A site made of a helix face, neighbouring strands and a C-terminal tail posed a mixed chemical problem: a binder had to cover nonpolar side chains, accommodate both acidic and basic ones, and find partners for exposed backbone. The site belonged to a bacterial HPr domain-containing protein, and the binder was a 115-residue nanobody. All structures and binding outcomes described here were computed predictions, not measurements.

Target sequence: MRKVNIKFRDVEQVRQFVNTIDKFDASFDLGSGKKVVDAKSILGVMALDLSGPLCLRYHSDDKEIEEKIAPFVYMEA

Starting nanobody: QLQLVESGGGLVQAGGSMRLSCAASRNIDDYVMGWHRQAPGKQRELVAKIYRSAPYYADSVKGRFTISRDNTKNTVYLQMNSLKVEDTAVYYCAALDFYGSKQYWGQGTQVTVSS

The two are predicted to dock like this:
């Protein structure tokens, strides 16, 4: 299982992220504190607290996933 | 442990160009490399980041700044064109292990844009 922190600046980034991961036949979970949702569900993701970084978890070693999600990877300021 | 050293900062006139360099103490292929900046009285902000060949830019610099990397030199660059007074800041190089929680910082290099 892979784990990476991500962050969205706005709703358009949420839509872009969901569209991006929807291409892959892997399971993606997105968490904020104790809430965990299906990351492919835009309504689910919008129910999370989006003001801070989120924990993305998925089961795949596909390197294409890394490159496609890299724009959303959170770097501390 | 990863060490990062920025260079290339200085004084430049508005409309000018400048290239920053960040030399890493080891291979950076598996790191998300980033440039942040902190203007006087402001919070530090992400300017650009790159993972492998996938760059990302803050809206305020998009079209003017280009992040790139040379893995044979373990170095990341920030090419800054069409500089504005608002770009005046200390610029910091950062590195994040893609799956790790550890983020490394350089010491910073001052960029001053005069009108």
């Amino acid at each position: 299982m892979r784990k990476v922190n991500i962050k969205f600046r706005d709703v358009e980034q949420v839509r872009q992220f969901v569209n991006t991961i929807d291409k892959f036949d892997a399971s993606f979970d997105l968490g904020s504190g104790k809430k965990v949702v299906d990351a492919k569900s835009i309504l689910g993701v919008m129910a999370l607290d989006l003001s801070g970084p989120l924990c993305l978890r998925y089961h795949s070693d596909d390197k294409e996933i890394e490159e496609k999600i890299a724009p959303f990877v959170y770097m501390e300021a | 442990q990863l060490q990062l050293v920025e260079s290339g900062g200085g004084l430049v006139q508005a409309g000018g160009s400048m290239r920053l360099s960040c030399a890493a103490s080891r291979n950076i292929d598996d790191y998300v490399m980033g440039w942040h900046r902190q203007a006087p009285g402001k919070q530090r902000e992400l300017v650009a980041k790159i993972y492998r060949s996938a760059p990302y830019y803050a809206d305020s610099v998009k079209g003017r700044f280009t992040i790139s990397r040379d893995n044979t030199k373990n170095t990341v660059y920030l090419q800054m064109n069409s500089l504005k007074v608002e770009d005046t800041a200390v610029y910091y190089c950062a590195a994040l292990d893609f799956y790790g929680s550890k983020q490394y910082w350089g010491q910073g290099t001052q960029v001053t844009v005069s009108s």

Numbering ran sequentially along each chain, with no antibody scheme applied. In the starting model, binder Y51, R52, F98 and Y99 gathered around target E66 on the helix, while binder K49 hydrogen-bonded to the backbone of target P71 and V73. Binder V32, H36, K49, L96 and Q103 surrounded M75 in the target's tail. Each mutant was made from the best nanobody so far, called the parent, and compared with it.

A94L/Y99E was predicted to impair binding severely. In CDR3, Y99 had rested against target R2 and E66 and hydrogen-bonded to target Y58 and E66. Glutamate formed a salt bridge with R2, but gave up those hydrogen bonds and brought its charge close to E66. The larger L94 only grazed the target's tail, where binder H36 lost its hold on M75 and the E76 backbone. Either mutation could have been responsible, and neither was kept.

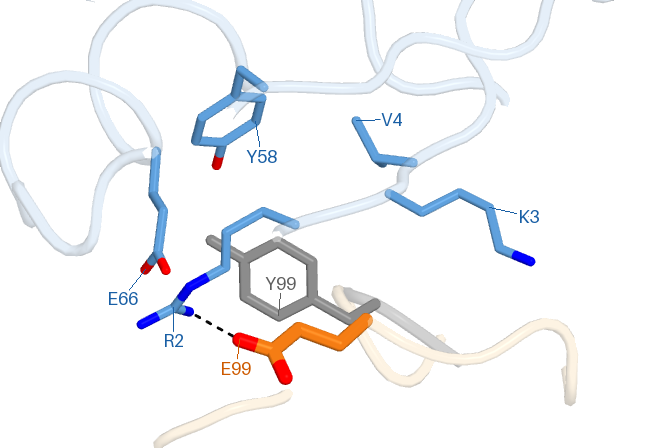
Y99E beside target R2, Y58 and E66, with the old side chain in gray, the new one in orange and target residues in blue. These views use one predicted model apiece and draw its polar contacts as dashes; only those that persist from model to model count as bonds in the text.

The Y51F mutant was expected to bind about as well as the parent. Removing the hydroxyl from this CDR2 residue cost a hydrogen bond to target E66, but the ring still lay against E66 and A70. The bond apparently contributed little in this pose, and the parent retained its tyrosine.

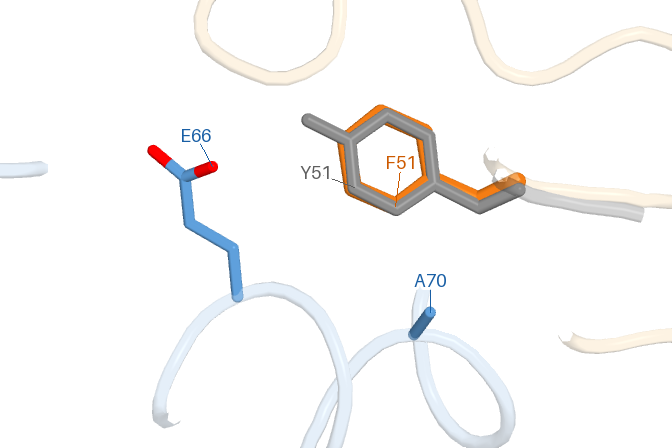
Y51F beside target E66 and A70.

For A94G/Y99L, the prediction was greatly reduced binding. Leucine preserved contact with target R2 but could not replace the tyrosine's hydrogen bonds to target Y58 and E66. Glycine, like alanine, scarcely reached target M75, yet binder H36 lost contacts with target E76 and A77. The effects of the two mutations could not be separated, and the starting design remained the parent.

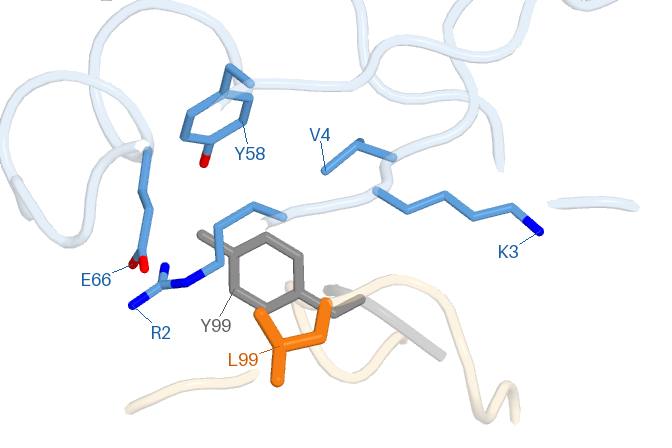
Y99L beside target R2, Y58 and E66.

With Y99D in place, predicted binding rose. Aspartate gave up the tyrosine's contacts and merely brushed target N5, but the nanobody settled into a different pose. Binder Y51 exchanged its hydrogen bond to target E66 for one to Y58 and gained contact with target V4. Binder V32 reached target V73, and binder R52 moved away from the like charge of target K63. The benefit seemed to come from this rearrangement more than from any bond made by aspartate. This mutant became the parent.

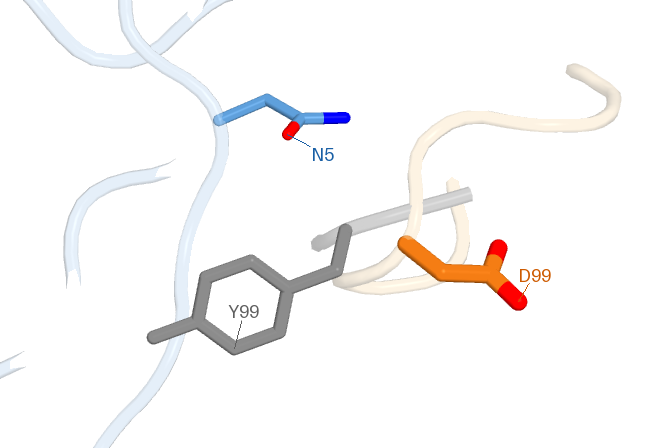
Y99D near target N5, with the old binder laid onto the new pose.

Carrying Y51F, the new parent formed a much weaker modelled interaction with the target. Y51 had by now been lodged among target V4, E66, I69 and V73, its hydroxyl bonded to target Y58. Phenylalanine could not make that bond, and the pose shifted, returning the ring to target E66 and A70. A hydroxyl that had been dispensable in the starting pose thus appeared to anchor the new one, and tyrosine stayed.

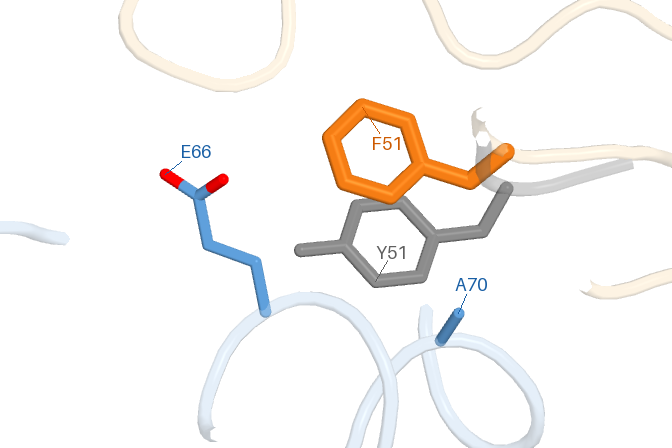
Y51F near target E66 and A70, with the old binder laid onto the new pose.

R52F/S101Y was computed to be an affinity-reducing change. In CDR2, phenylalanine kept the arginine's packing against target R2 and E66, shedding both a salt bridge to E66 and a like-charge encounter with R2. In CDR3, S101 had made no lasting contact, whereas tyrosine lay against target N5. These contacts did not readily explain the decline, and the pair was dropped.

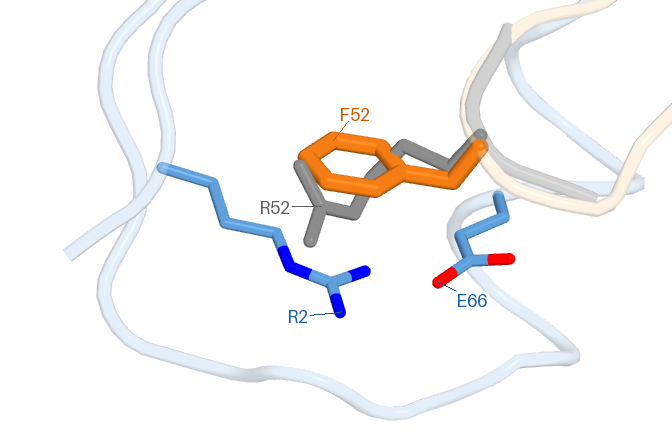
R52F beside target R2 and E66.

D30Y was predicted to weaken binding sharply. The CDR1 aspartate had no stable partner on the target, and tyrosine only skimmed target K63. The pose nevertheless moved: binder K49 gained backbone hydrogen bonds to target A70 and P71, while binder Y51 lost target V4 and Y58 and binder V32 lost target V73. The new bonds apparently could not make up for displacing Y51, and D30 was retained.

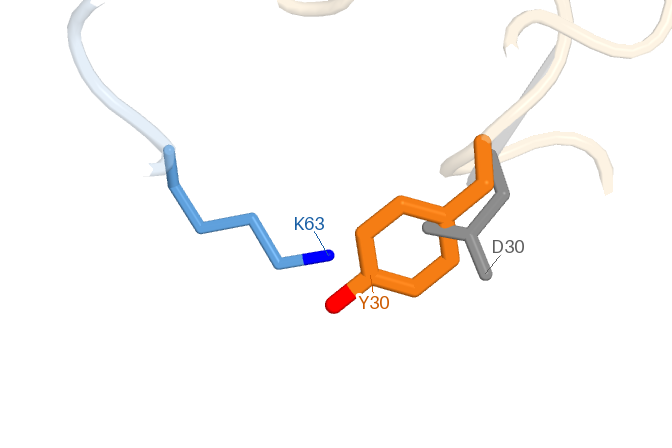
D30Y near target K63, with the old binder laid onto the new pose.

The V32D/G100Q mutant was expected to bind far worse than the parent. V32 in CDR1 had covered target V73 and M75, and G100 in CDR3 had lightly touched target N5. The mutant could not be placed reliably, so its contacts were unknown. Burying a carboxylate against nonpolar side chains was one plausible cost, and losing a flexible glycine was another. Both mutations were discarded.

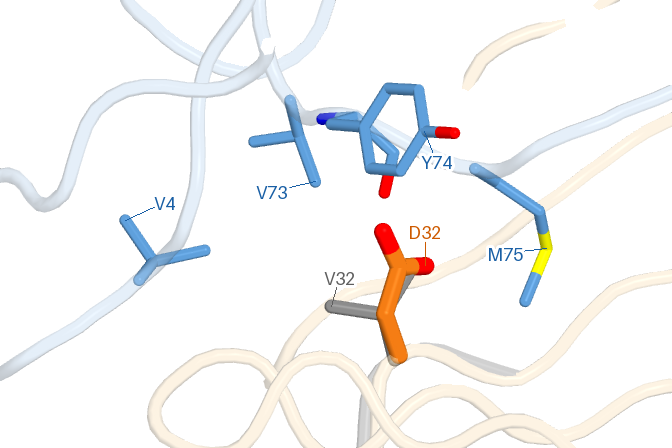
V32D laid onto the parent's pose, near target V4, V73, Y74 and M75.

For G34V, the prediction was a large loss of binding. This CDR1 glycine had been just within reach of target M75, and with valine no dependable pose emerged. A branched side chain may have crowded the methionine's space or disturbed the nanobody's own packing, so light contact was no guarantee of spare room. Glycine stayed.

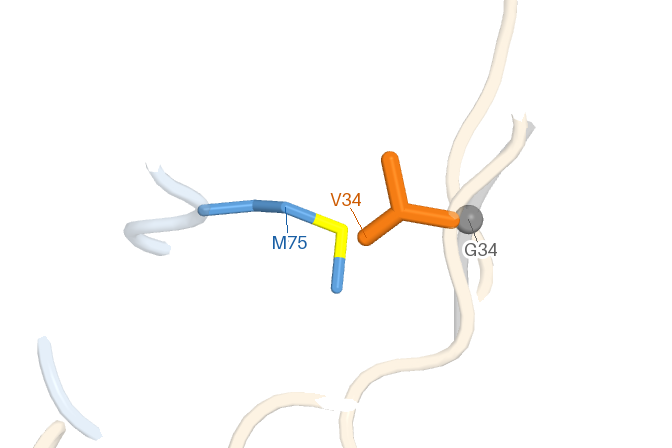
G34V laid onto the parent's pose, near target M75.

With R52F alone added to the parent, predicted binding rose. Phenylalanine again packed against target R2 and E66, and binder K49 gained a hydrogen bond to the backbone of target P71. Removing a positive charge beside R2 seemed to outweigh the loss of both the salt bridge and binder S53's hydrogen bond to E66. The result also implicated S101Y in the earlier double mutant's decline, since the parent had been the same. R52F was carried forward alongside Y99D.

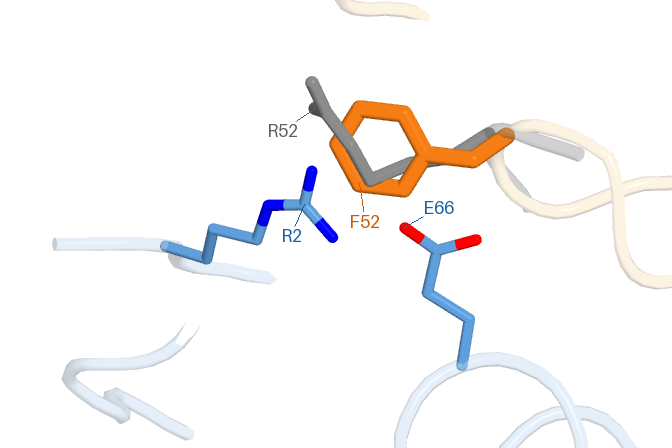
R52F beside target R2 and E66.

Carrying V32Y/F52L, the nanobody formed a far weaker predicted interaction than the parent did. Y32 kept contact with target V73 but left M75, reaching instead to target A70 and the E66 backbone. L52 lay against target E67, away from the phenylalanine's partners R2 and E66. Binder Y51 lost target V4, Y58 and I69, which probably mattered more than a new salt bridge between binder D30 and target K63. Neither mutation was kept.

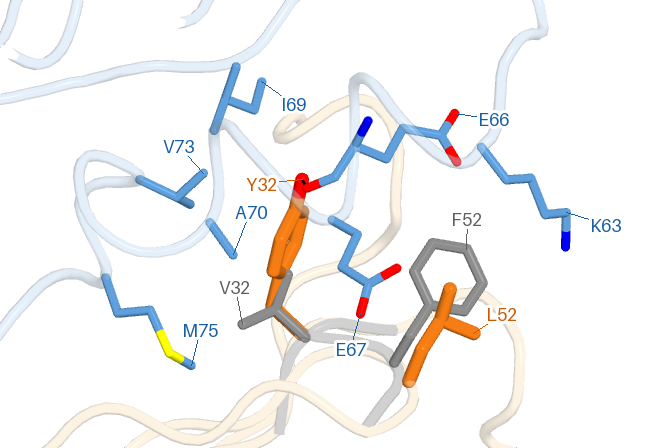
V32Y/F52L near target E66, E67, A70, V73 and M75, with the old binder laid onto the new pose.

F98P was modelled as a strongly affinity-reducing change. The CDR3 phenylalanine had rested on target V4, whereas proline made only glancing contact along the target strand from K3 to N5. Proline removed the aromatic surface and the backbone NH and restricted the loop's shape, any of which could have spoiled the fit against a strand. Gains elsewhere, including hydrogen bonds from binder S53 to target E66, did not compensate, and F98 stayed.

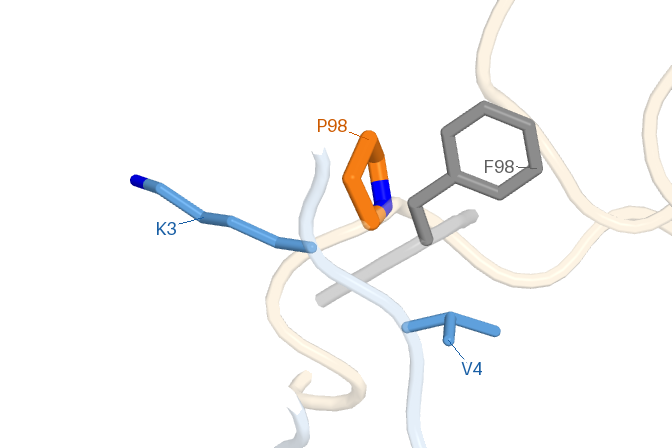
F98P beside target K3 and V4.

L96K/F98W was predicted to impair binding. L96 in CDR3 had touched both Y74 and M75 of the target, but lysine kept only Y74. Tryptophan lay against target K3 in place of V4. Each mutation therefore surrendered a nonpolar partner, a likely cost that could not be apportioned between them, and the parent was unchanged.

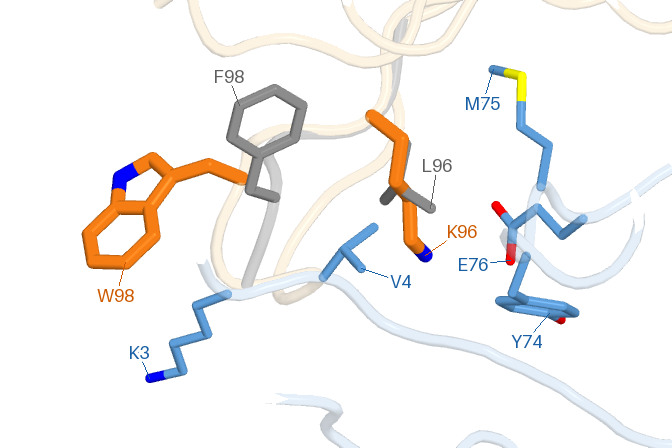
L96K/F98W beside target K3, V4, Y74 and M75.

The A54Y mutant was expected to bind worse than the parent. This CDR2 alanine had sat against E66 and E67 on the target helix, and tyrosine extended the contact to A70. However, binder Y51 lost its hydrogen bond to target Y58, binder K49 lost its bond to the target P71 backbone, and binder F52 left target R2. The extra bulk seemed to unsettle its neighbours, and alanine was retained.

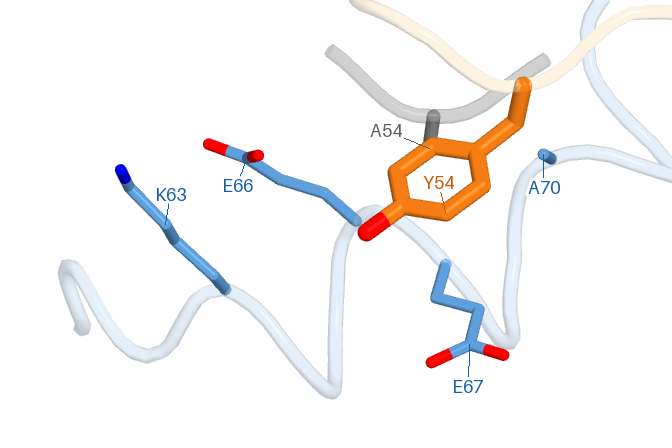
A54Y beside target K63, E66, E67 and A70.

For K49R/F52T, the prediction was a steep drop in binding, and no trustworthy pose was found. K49 had bonded to the backbone of target P71 and V73 while lying against M75. Arginine preserved the charge, but its broader head may not have fitted there, and threonine offered much less surface than phenylalanine to target R2 and E66. The cause remained unresolved, and the pair was dropped.

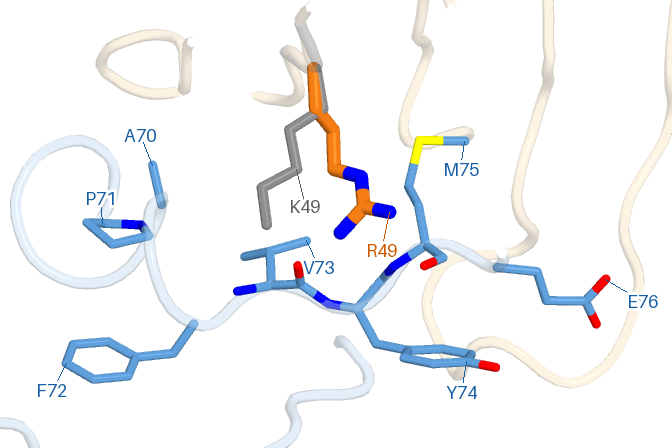
K49R laid onto the parent's pose, near target P71, V73 and M75.

With L96V/D99E in place, predicted binding rose. Valine preserved the leucine's contacts with target Y74 and M75. Where aspartate had only brushed the target strand, the longer glutamate packed against K3 and made a backbone hydrogen bond with N5. Binder L46 and A94 closed onto target M75 as binder V32 released it, and binder K49 gained packing against target P71. A better fit at the strand, the tail or both could have accounted for the gain, and the two mutations entered the parent together.

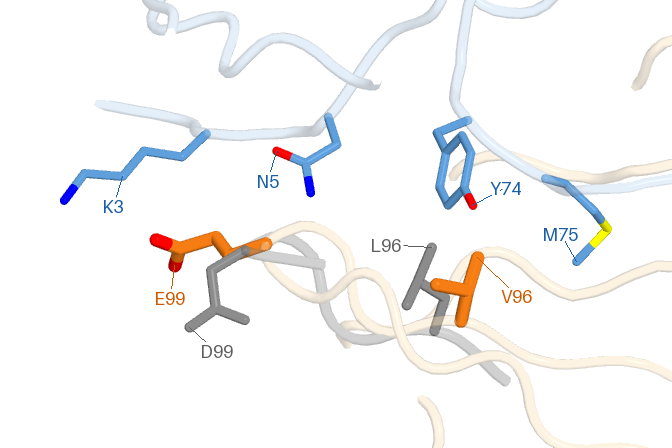
L96V/D99E beside target K3, N5, Y74 and M75.

Carrying Q103L, the nanobody formed a modelled interaction that roughly matched the parent's. The CDR3 glutamine had touched target M75 and E76 and hydrogen-bonded to the E76 backbone, whereas leucine lay against target Y74 and E76. Binder S101 gained packing and a backbone hydrogen bond with Y74, while binder H36 lost its contacts with target E76 and A77. The gains and losses appeared to cancel, and glutamine stayed.

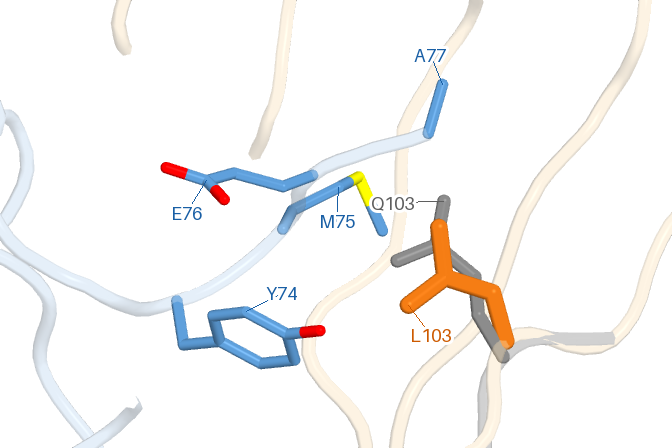
Q103L beside target Y74, M75, E76 and A77.

G34R/A54Y was computed to be a severely affinity-reducing change, leaving no reliable pose to inspect. It put large side chains where small ones had faced target M75 and the helix at E66 and E67. A54Y and G34V had each been unfavorable in earlier parents, so crowding at either position was plausible. Neither mutation was kept.

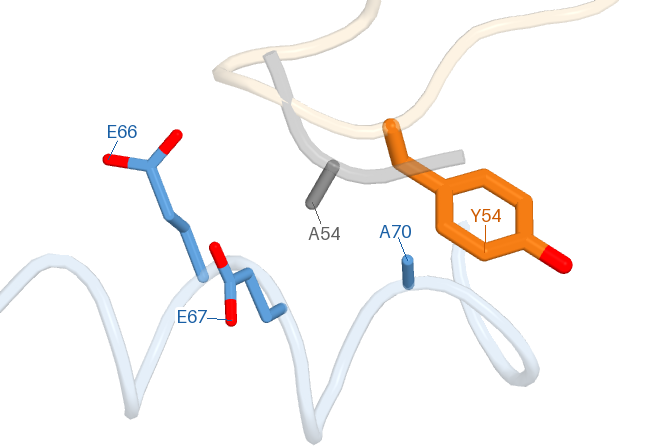
A54Y beside target E66, E67 and A70.

Y56V was predicted to leave binding essentially unmoved. The CDR2 tyrosine had rested on target P71, and valine touched both P71 and A70, while binder V32 regained target M75. A smaller nonpolar side chain seemed sufficient for this end of the helix but offered no clear advantage, so the parent stood.

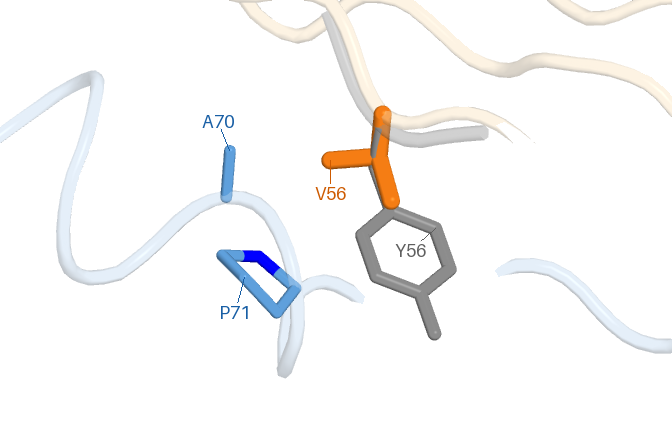
Y56V beside target A70 and P71.

The best design overall carried R52F/L96V/Y99E relative to the start, position 99 having passed through aspartate. Its predicted binding was far better than that of the starting nanobody, and its interface was modelled with confidence.

Final nanobody: QLQLVESGGGLVQAGGSMRLSCAASRNIDDYVMGWHRQAPGKQRELVAKIYFSAPYYADSVKGRFTISRDNTKNTVYLQMNSLKVEDTAVYYCAAVDFEGSKQYWGQGTQVTVSS

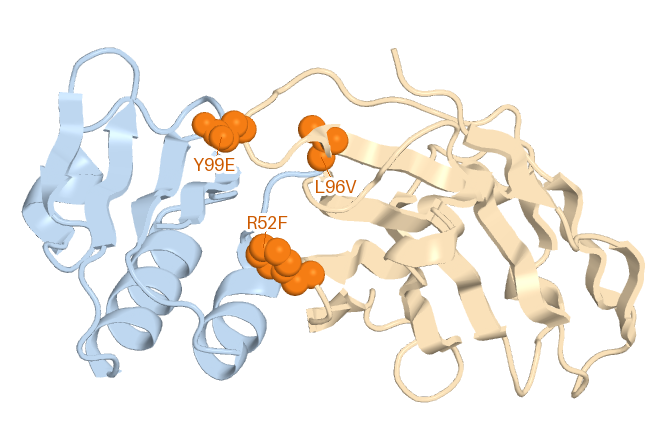
The final complex, with the target in pale blue, the binder in pale orange and the side chains of R52F/L96V/Y99E as orange spheres.

Taken together, the predictions favored a tyrosine at binder position 51, its ring among target V4, E66, I69 and V73 and its hydroxyl bonded to target Y58. Once that arrangement had formed, every mutant that lost it fared worse. Beside it, they favored phenylalanine over arginine at position 52, facing target R2, and a small residue at 54. Along the target strand, the best design used binder F98 to cover V4, with binder residues 98 to 100 making backbone hydrogen bonds to N5. An acidic residue at 99 featured in the gains, though context mattered: glutamate fared badly alongside A94L in the starting design.

At the target's tail, the favored design enclosed M75 with binder H36, L46, K49, A94, V96 and Q103 and covered V73 with binder V32. Hydrogen bonds to the target backbone came from binder K49, H36 and Q103. Binder positions 56 and 103 tolerated valine and leucine respectively. The predictions argued against bulk at binder positions 30, 34 and 54, proline at 98 and, at least alongside F52, tyrosine at 101. On the weaker evidence of double mutants, they also discouraged replacing V32, K49 or A94. Above all, they disfavored added contacts that came at the price of pulling binder Y51 away from target Y58.